Antibody Fv design against a Cyanophyceae addiction module antitoxin

The target is an addiction module antitoxin from Cyanophyceae, or possibly one domain of it: MTSVQISASDSYQDYLITSLKVPEEAAGYLDAILEEENPEPNLLLSALEDVAIALGEVKLSSEKSKLHQQKLKDFLHKQEIEVVYELSSWLKVLGLKLTVKVSED

The starting Fv, numbered sequentially along each chain, is: VH: QVQLQQSGAEVKKPGESLKISCEASGYNFRYYLIGWVRQMPGKGLEWMGIIDFAGPYRRYSPPFQGQVTITADRSITTAYLEWSSLKASDTAMYYCARRGRLSPWTMGQPWGQGTLVTVSS VL: DIQMTQSPDSLAVSLGERATINCESSQTLYSSKYNGNALAWYQQKPGQPPKLLISWASYRRSGVPDRFSGSGSGTSFTLTISSLQAEDVAVYYCQQGYSGHTTFGQGTRLEIK

Structure prediction before any mutation:
């Protein structure tokens, strides 16, 4: 007897990607992820990959979108202080800006 | 603080309707989901379903599809679990729990304190 | 649905001794997207909501004592309490997060021998 395999959360993933195609939603999603006090492994990487897929489909050609996704993986494996600058530049291509604000008391 | 505050215990009769609530505070609820879990007396945990405050996403575990309705009111950051006609077998503790949009790493953190529903003649 | 089976259903362990709880899934919980296993462990004490102990099969959550650890991959997972304390008396549940219709194991009751 052959059992049927269930794929990982495909319907939720499609819903998530669609919602992130609006830049304001993508920015809020990343903000919420960055506010996580005790993030699980790969949380930020997974979130950035989702944003790259969603906004890449809107702002880039299919070919350029794939290249942009690979660029993310390439610089995030580096163990250099410059990763923050590379992330900032990478986000700008997707129409997003990394900023610093004073925390409210 | 991130908190999920549930409505108080309910004692109902079969056939009556009921709507229990889970009020969320202390986080950006827009980027998280709320799930509902049933625990029958002396039994384990059963996942009932999930809802996204920010949009139309809603899913039910198969045994609960058509048996309950999960809704939300974003204006008061509250999720609801609703029965149109309660049965004695609906007697259980009901928990809400926050789930991150990425499965399963933020699922079940935090949980509400639980709402005991007793359905008897 | 992905079925989750825990073993044993209950166990009694002497204070300070090792407790081991197993969880087996009906299919792999490994997600290549996240490079990890979508498995969590919960502790539930009487009259309390469940508490998340371990996520991603082995990631111990903040505030959870070091004596708790998770291991395993694919379809077979283990929760270990290296030195049982009195406050560890509870029911323990595993949960798969691989699909949108998450499921729990049936629970393992842990008592002091």

All structures and outcomes here are computed predictions, untested by experiment.

Trial 1 makes heavy P104K + light Q27I. Heavy Pro104 in CDR-H3 has no stable contact, while light Gln27 in CDR-L1 lies against target Gln5 and hydrogen bonds to the Ile6 backbone. The variant performs about as well as the parent sequence in silico and is not kept. Neither new residue engages the target, which suggests the glutamine's contacts are dispensable.

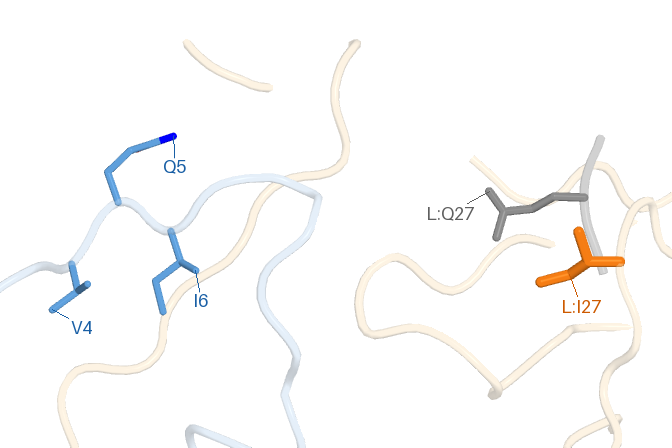
Light Q27I beside target Val4, Gln5 and Ile6, with the old side chain gray, the new one orange and target residues blue. Throughout, dashed lines are the polar contacts of just the one model drawn; only those that persist from model to model count as bonds in the text.

Trial 2 makes heavy L102V + light Y59F + light R61Y. Heavy Leu102 in CDR-H3 rests on target Leu43. In CDR-L2, Tyr59 contacts the target's Pro39–Pro41 loop, including a backbone hydrogen bond, and Arg61 forms a salt bridge with target Glu40. The substitutions are predicted to stabilize the complex and enter the parent sequence. Valine adds target Tyr29, both aromatics reach Asn38, and the new tyrosine hydrogen bonds to Glu40. Broader packing may outweigh the lost polar contacts, though no substitution can be credited alone.

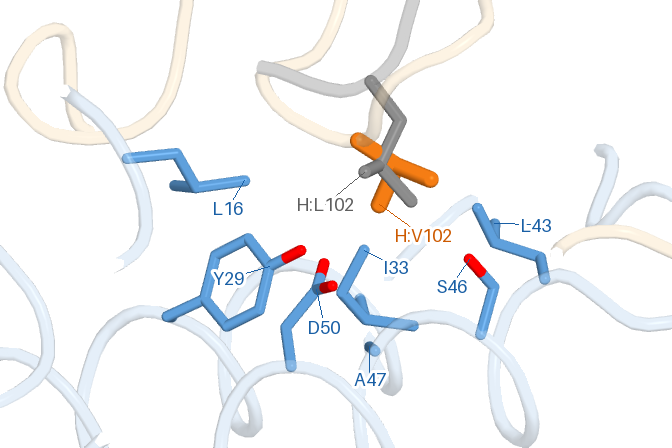
Heavy L102V among target Tyr29, Ile33, Leu43 and Ser46.

Trial 3 tests heavy R101I + heavy S103P in CDR-H3. Arg101 lies on target Tyr29 and hydrogen bonds to Ser19 and, through backbone, Tyr12; heavy Ser103 also touches Tyr12. This pair underperforms in silico. Isoleucine packs against target Tyr12, Leu16 and Tyr29 without the hydrogen bonds, proline only grazes Glu40, and the pose moves. Lost polar anchoring or a stiffer loop could be responsible.

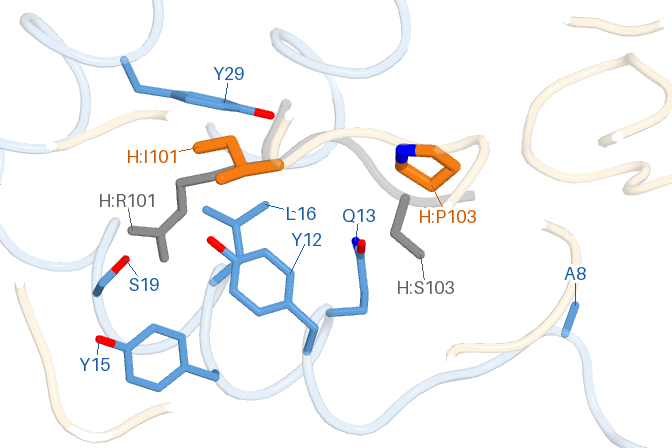
Heavy R101I + heavy S103P near target Tyr12, Leu16, Ser19 and Tyr29.

Trial 4 combines heavy G55L + heavy R101F + light S62T. Heavy Gly55 in CDR-H2 grazes target Tyr15, Arg101 holds the contacts just described, and light Ser62 in CDR-L2 hydrogen bonds to target Asn38 through backbone and side chain. The prediction is a less stable complex. Leucine meets Tyr15, phenylalanine lies on target Tyr29, Ile33 and Leu43, and threonine loses the backbone bond. The Fv shifts and heavy Asp52 leaves Tyr15, so the added grease apparently fails to repay the lost hydrogen bonds.

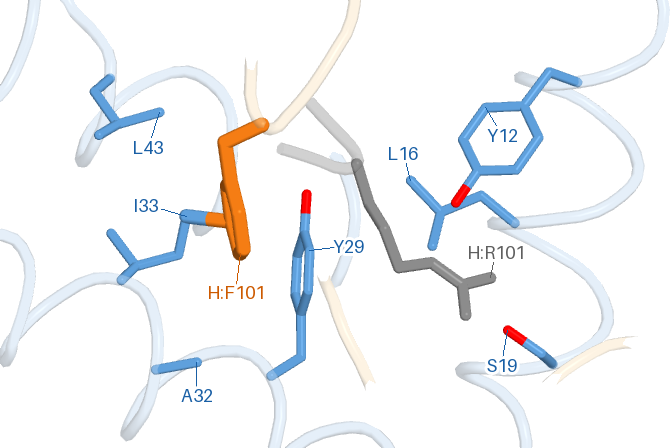
Heavy R101F with target Tyr12, Tyr29, Ile33 and Leu43.

Trial 5 makes heavy Y31F + heavy Y32S in CDR-H1. Tyr31 covers target Gly28, Tyr29 and Ala32, and Tyr32 hydrogen bonds to target Glu36. In silico, the variant falls below the parent sequence. Phenylalanine keeps the packing, but serine seems too short to reach the target. The pose shifts, and heavy Arg30 loses its salt bridge with target Glu25.

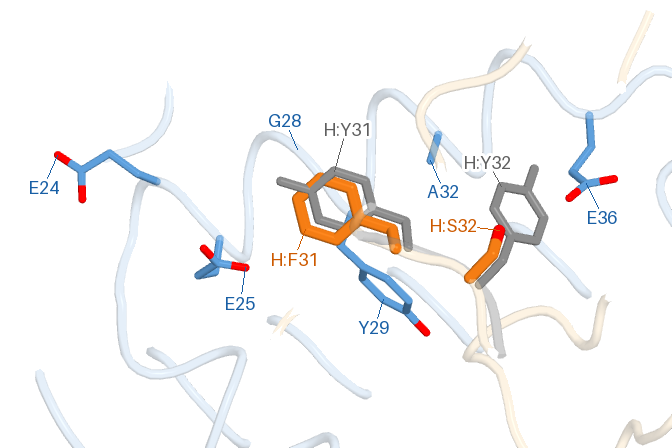
Heavy Y31F + heavy Y32S facing target Gly28, Tyr29, Ala32 and Glu36.

Trial 6 tests light N35R + light F59D. Asn35 in CDR-L1 makes a backbone hydrogen bond with target Asn42, and Phe59 spans the target loop from Asn38 to Pro41. Predicted stability hardly changes, and the parent sequence stays. Arginine forms a salt bridge with target Glu49, while aspartate touches only Pro41, so a gain and a loss may cancel.

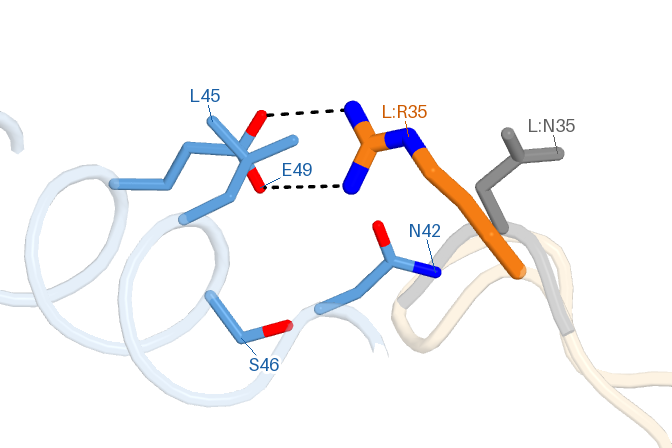
Light N35R near target Asn42, Leu45 and Glu49.

Trial 7 pairs heavy Y31V + light G100Y. Heavy Tyr31 lies on the target helix around Gly28, and light Gly100 in CDR-L3 brushes target Ala8. The pair is predicted to destabilize the complex. Valine contacts target Tyr29, Ala32 and Ile33, and tyrosine meets Asp10. Either size change could drive the accompanying shift in pose, which costs heavy Arg101 its bond to target Ser19.

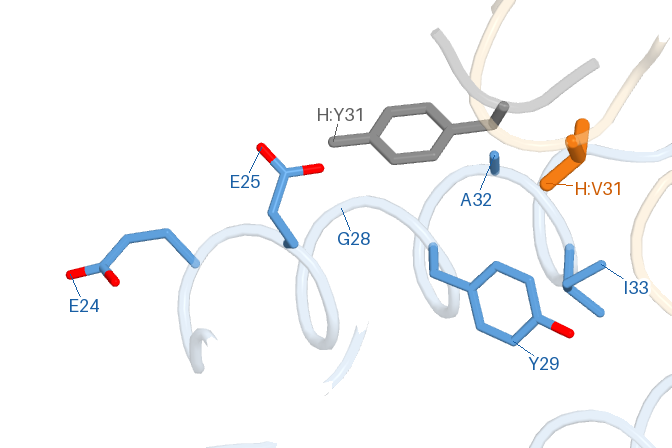
Heavy Y31V against target Gly28, Tyr29, Ala32 and Ile33.

Trial 8 makes heavy P56M + heavy Y57N + light G100F. In CDR-H2, Pro56 rests on target Tyr15 and Tyr57 on both Tyr12 and Tyr15; light Gly100 makes little contact. The variant underperforms by a wide margin in silico. Methionine leaves Tyr15, and asparagine keeps it but trades Tyr12 for a hydrogen bond to the target's Val4 backbone. Phenylalanine reaches both tyrosines in a shifted pose, which seems a poor replacement for the CDR-H2 packing.

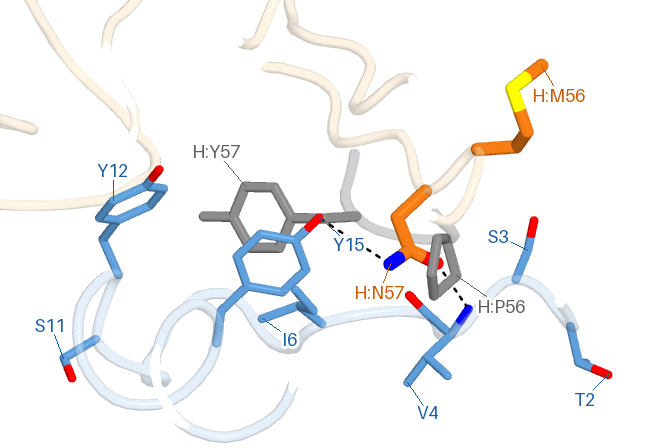
Heavy P56M + heavy Y57N near target Ser3, Val4, Tyr12 and Tyr15.

Trial 9 tests light Y34F + light G100R. Tyr34 in CDR-L1 packs along target Pro41 to Leu43 and Ser46, with hydrogen bonds to Glu40, Pro41 and Asn42, while Gly100 skims Ala8. The computed result matches the parent sequence closely, and neither substitution is kept. The pose moves, phenylalanine retains Ser46 and the backbone bond to Asn42, and arginine scarcely reaches the target. The tyrosine hydroxyl appears optional.

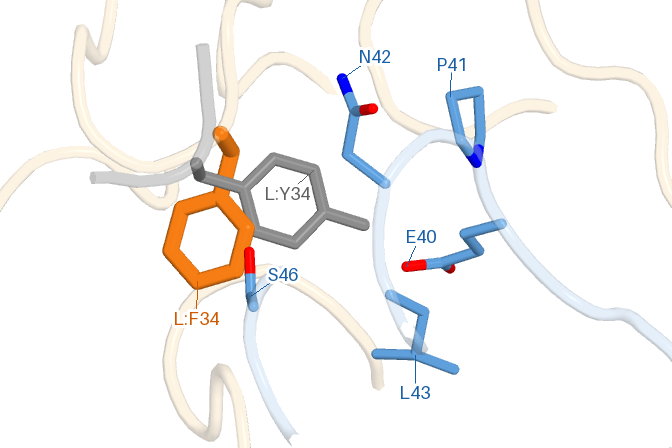
Light Y34F beside target Glu40, Pro41, Asn42 and Ser46.

Trial 10 makes light S62T + light G100T, replacing the serine bonded to target Asn38 and the glycine near Ala8. Predicted stability drops. Light Thr62 again lacks the backbone bond, Thr100 finds no lasting partner, and light Ser55 loses target Glu40 as the pose shifts. Branching may fit poorly at either site.

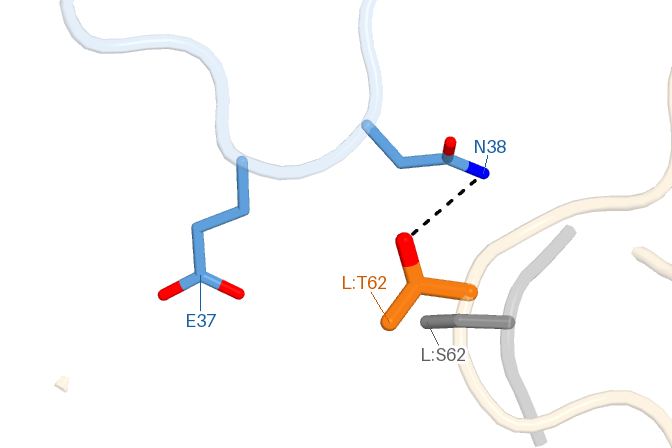
Light S62T next to target Glu37 and Asn38.

Trial 11 combines heavy Y31W + heavy Y57R, replacing the rings on target Gly28, Tyr29 and Ala32 and on Tyr12 and Tyr15. The substitutions are predicted to destabilize the complex severely. No reliable binding arrangement emerges, so contacts cannot explain the result, although two packing sites are disturbed at once.

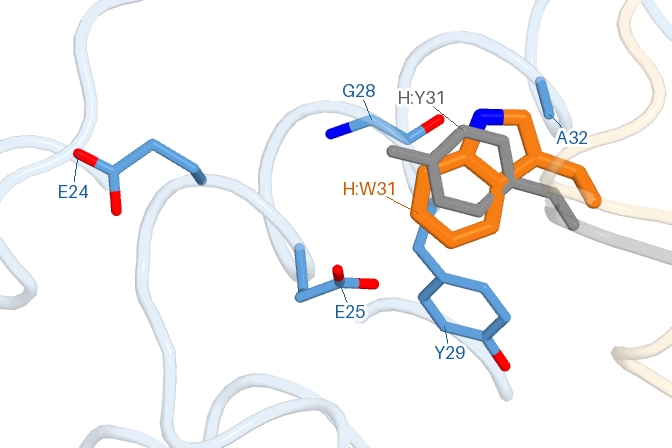
Heavy Y31W with target Glu25, Gly28, Tyr29 and Ala32.

Trial 12 makes heavy G55D + heavy Y57P + heavy R59W in CDR-H2. Gly55 grazes target Tyr15, Tyr57 covers Tyr12 and Tyr15, and Arg59 brushes Ser11. The variant is roughly level with the parent sequence in silico and is set aside. Aspartate and proline make no sustained contact, but tryptophan takes over both target tyrosines. The aromatic partner can apparently come from another position in this loop.

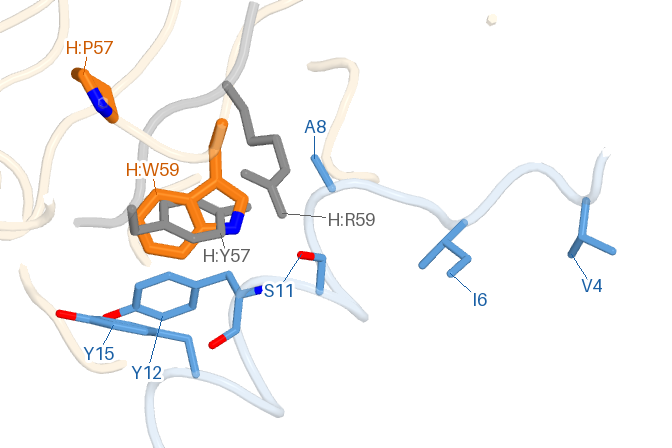
Heavy Y57P + heavy R59W near target Ser11, Tyr12 and Tyr15.

Trial 13 tests heavy G100K + heavy R101K in CDR-H3. Gly100 has no regular partner, and Arg101 contacts target Tyr12, Ser19 and Tyr29. The pair outperforms the parent sequence in silico and is carried forward. Heavy Lys100 forms salt bridges with target Glu36 and Glu40, while Lys101 gives up Ser19 but keeps the Tyr12 backbone bond and Tyr29 packing. Placing a positive charge between two acids is the likeliest benefit, though it is not tested alone.

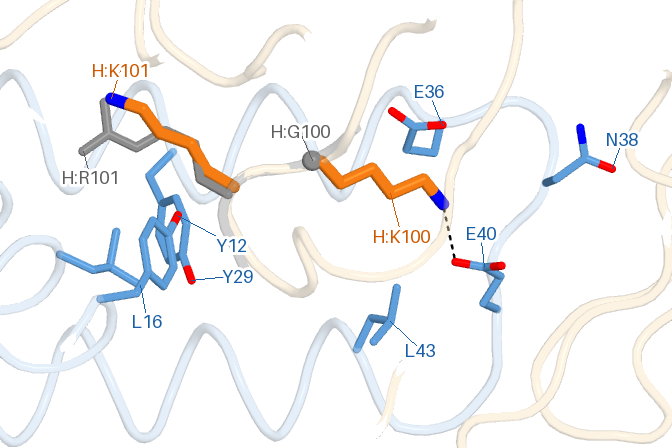
Heavy G100K + heavy R101K with target Tyr12, Tyr29, Glu36 and Glu40.

Trial 14 makes heavy F53P + heavy Y57F in CDR-H2. Phe53 has no consistent contact, and Tyr57 lies on target Tyr12 and Tyr15. A more stable complex is predicted, and both substitutions join the parent sequence. Proline stays off the target and phenylalanine keeps the same partners, so local contacts do not explain the gain. The effect may be indirect, since heavy Tyr31 moves toward target Glu25 and heavy Tyr32 gains packing and a hydrogen bond at Ala32.

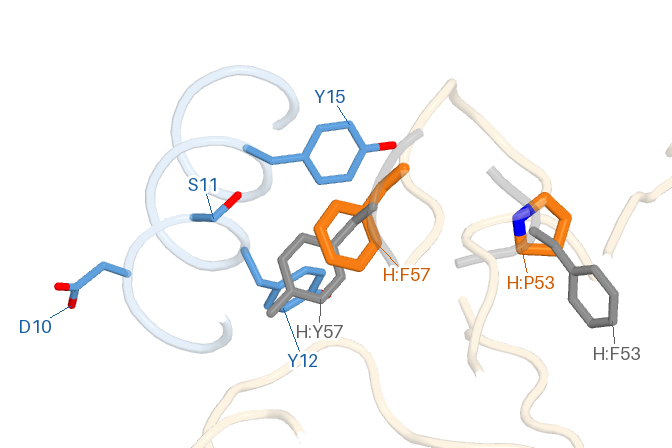
Heavy F53P + heavy Y57F near target Tyr12 and Tyr15.

Trial 15 pairs heavy Y31L + light Y98L. Heavy Tyr31 now rests on target Glu25 and Gly28, and light Tyr98 in CDR-L3 skims Ser9. Little changes in silico, so the parent sequence stands. Heavy Leu31 packs against target Gly28 and Ala32, and light Leu98 is disengaged. Neither ring seems essential in this background.

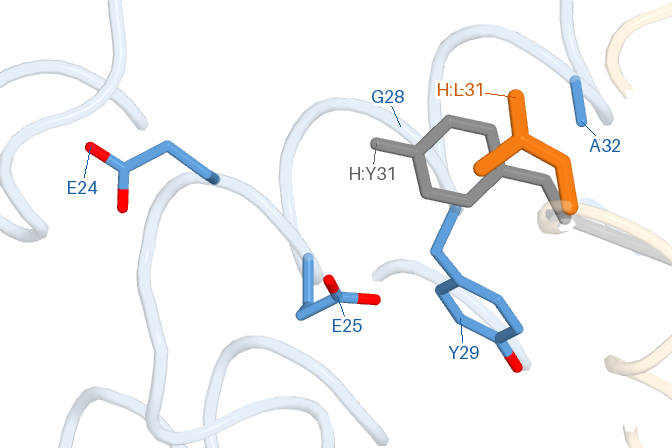
Heavy Y31L against target Glu25, Gly28 and Ala32.

Trial 16 tests heavy Y32F + heavy P56Q. Tyr32 lies on target Ala32, bonding to its backbone and to Glu36, and Pro56 rests on Tyr15. The pair is predicted to be about neutral and is not adopted. Phenylalanine keeps only the packing, and glutamine hardly reaches Tyr15. New hydrogen bonds from heavy Asp52 and Gly55 to the target tyrosines may offset the losses.

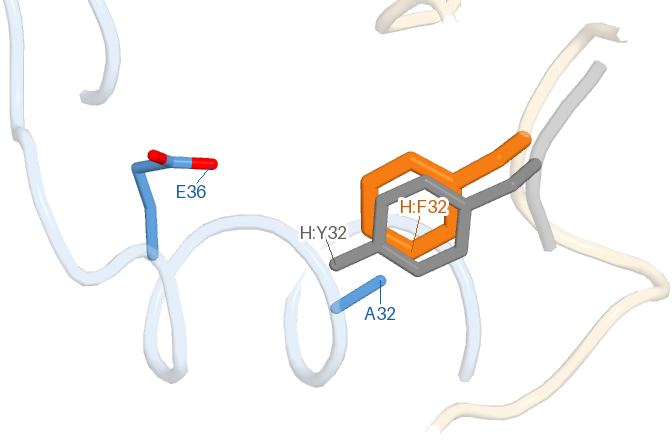
Heavy Y32F beside target Ala32 and Glu36.

Trial 17 makes light S55G + light Y61W. Framework Ser55 and Tyr61 both hydrogen bond to target Glu40, and Tyr61 also packs against it and Asn38. Computed stability is much the same, leaving the parent sequence unchanged. Glycine loses contact and tryptophan only brushes the loop, perhaps tolerably because other residues also hold Glu40.

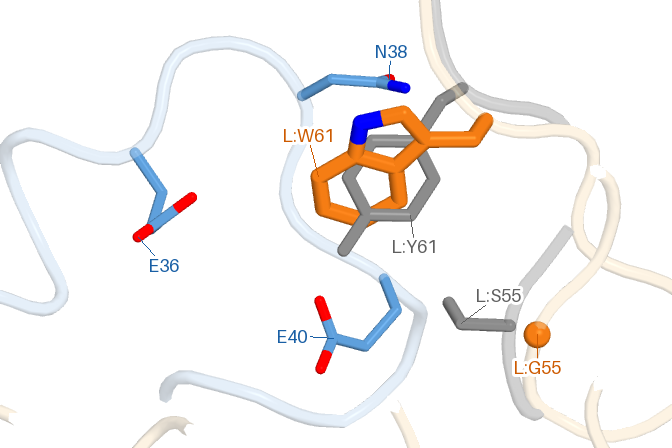
Light S55G + light Y61W near target Asn38 and Glu40.

The best design, from trial 14, carries heavy F53P + Y57F + G100K + R101K + L102V and light Y59F + R61Y. It far outperforms the start in silico, with a moderately confident predicted interface: VH: QVQLQQSGAEVKKPGESLKISCEASGYNFRYYLIGWVRQMPGKGLEWMGIIDPAGPFRRYSPPFQGQVTITADRSITTAYLEWSSLKASDTAMYYCARRKKVSPWTMGQPWGQGTLVTVSS VL: DIQMTQSPDSLAVSLGERATINCESSQTLYSSKYNGNALAWYQQKPGQPPKLLISWASFRYSGVPDRFSGSGSGTSFTLTISSLQAEDVAVYYCQQGYSGHTTFGQGTRLEIK

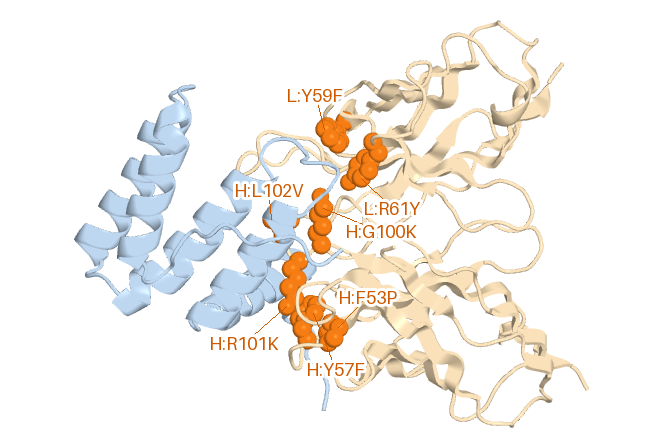
The final complex, with the target pale blue, the binder pale orange and side chains that differ from the start as orange spheres.

The predictions favor an aromatic from CDR-H2 on target Tyr12 and Tyr15, either heavy Phe57 or a tryptophan at heavy 59. In CDR-H3 they favor lysine at heavy 100 between target Glu36 and Glu40, a long basic residue at heavy 101, and valine at heavy 102 among target Tyr29, Ile33 and Leu43. Tyrosine or leucine suits heavy 31, and a ring suits heavy 32. On the light chain, they favor Phe59, Tyr61 and Ser62 along the target's Asn38–Pro41 loop. The best design also retains salt bridges from heavy Arg30 to target Glu25 and from light Lys33 to Asp50.

The predictions argue against asparagine or arginine at heavy 57, hydrophobic replacements at heavy 101, serine at heavy 32, tryptophan or valine at heavy 31, and threonine at light 62. Replacing light Gly100 never accompanies a gain. Every trial changes several residues together, so these preferences remain inferences.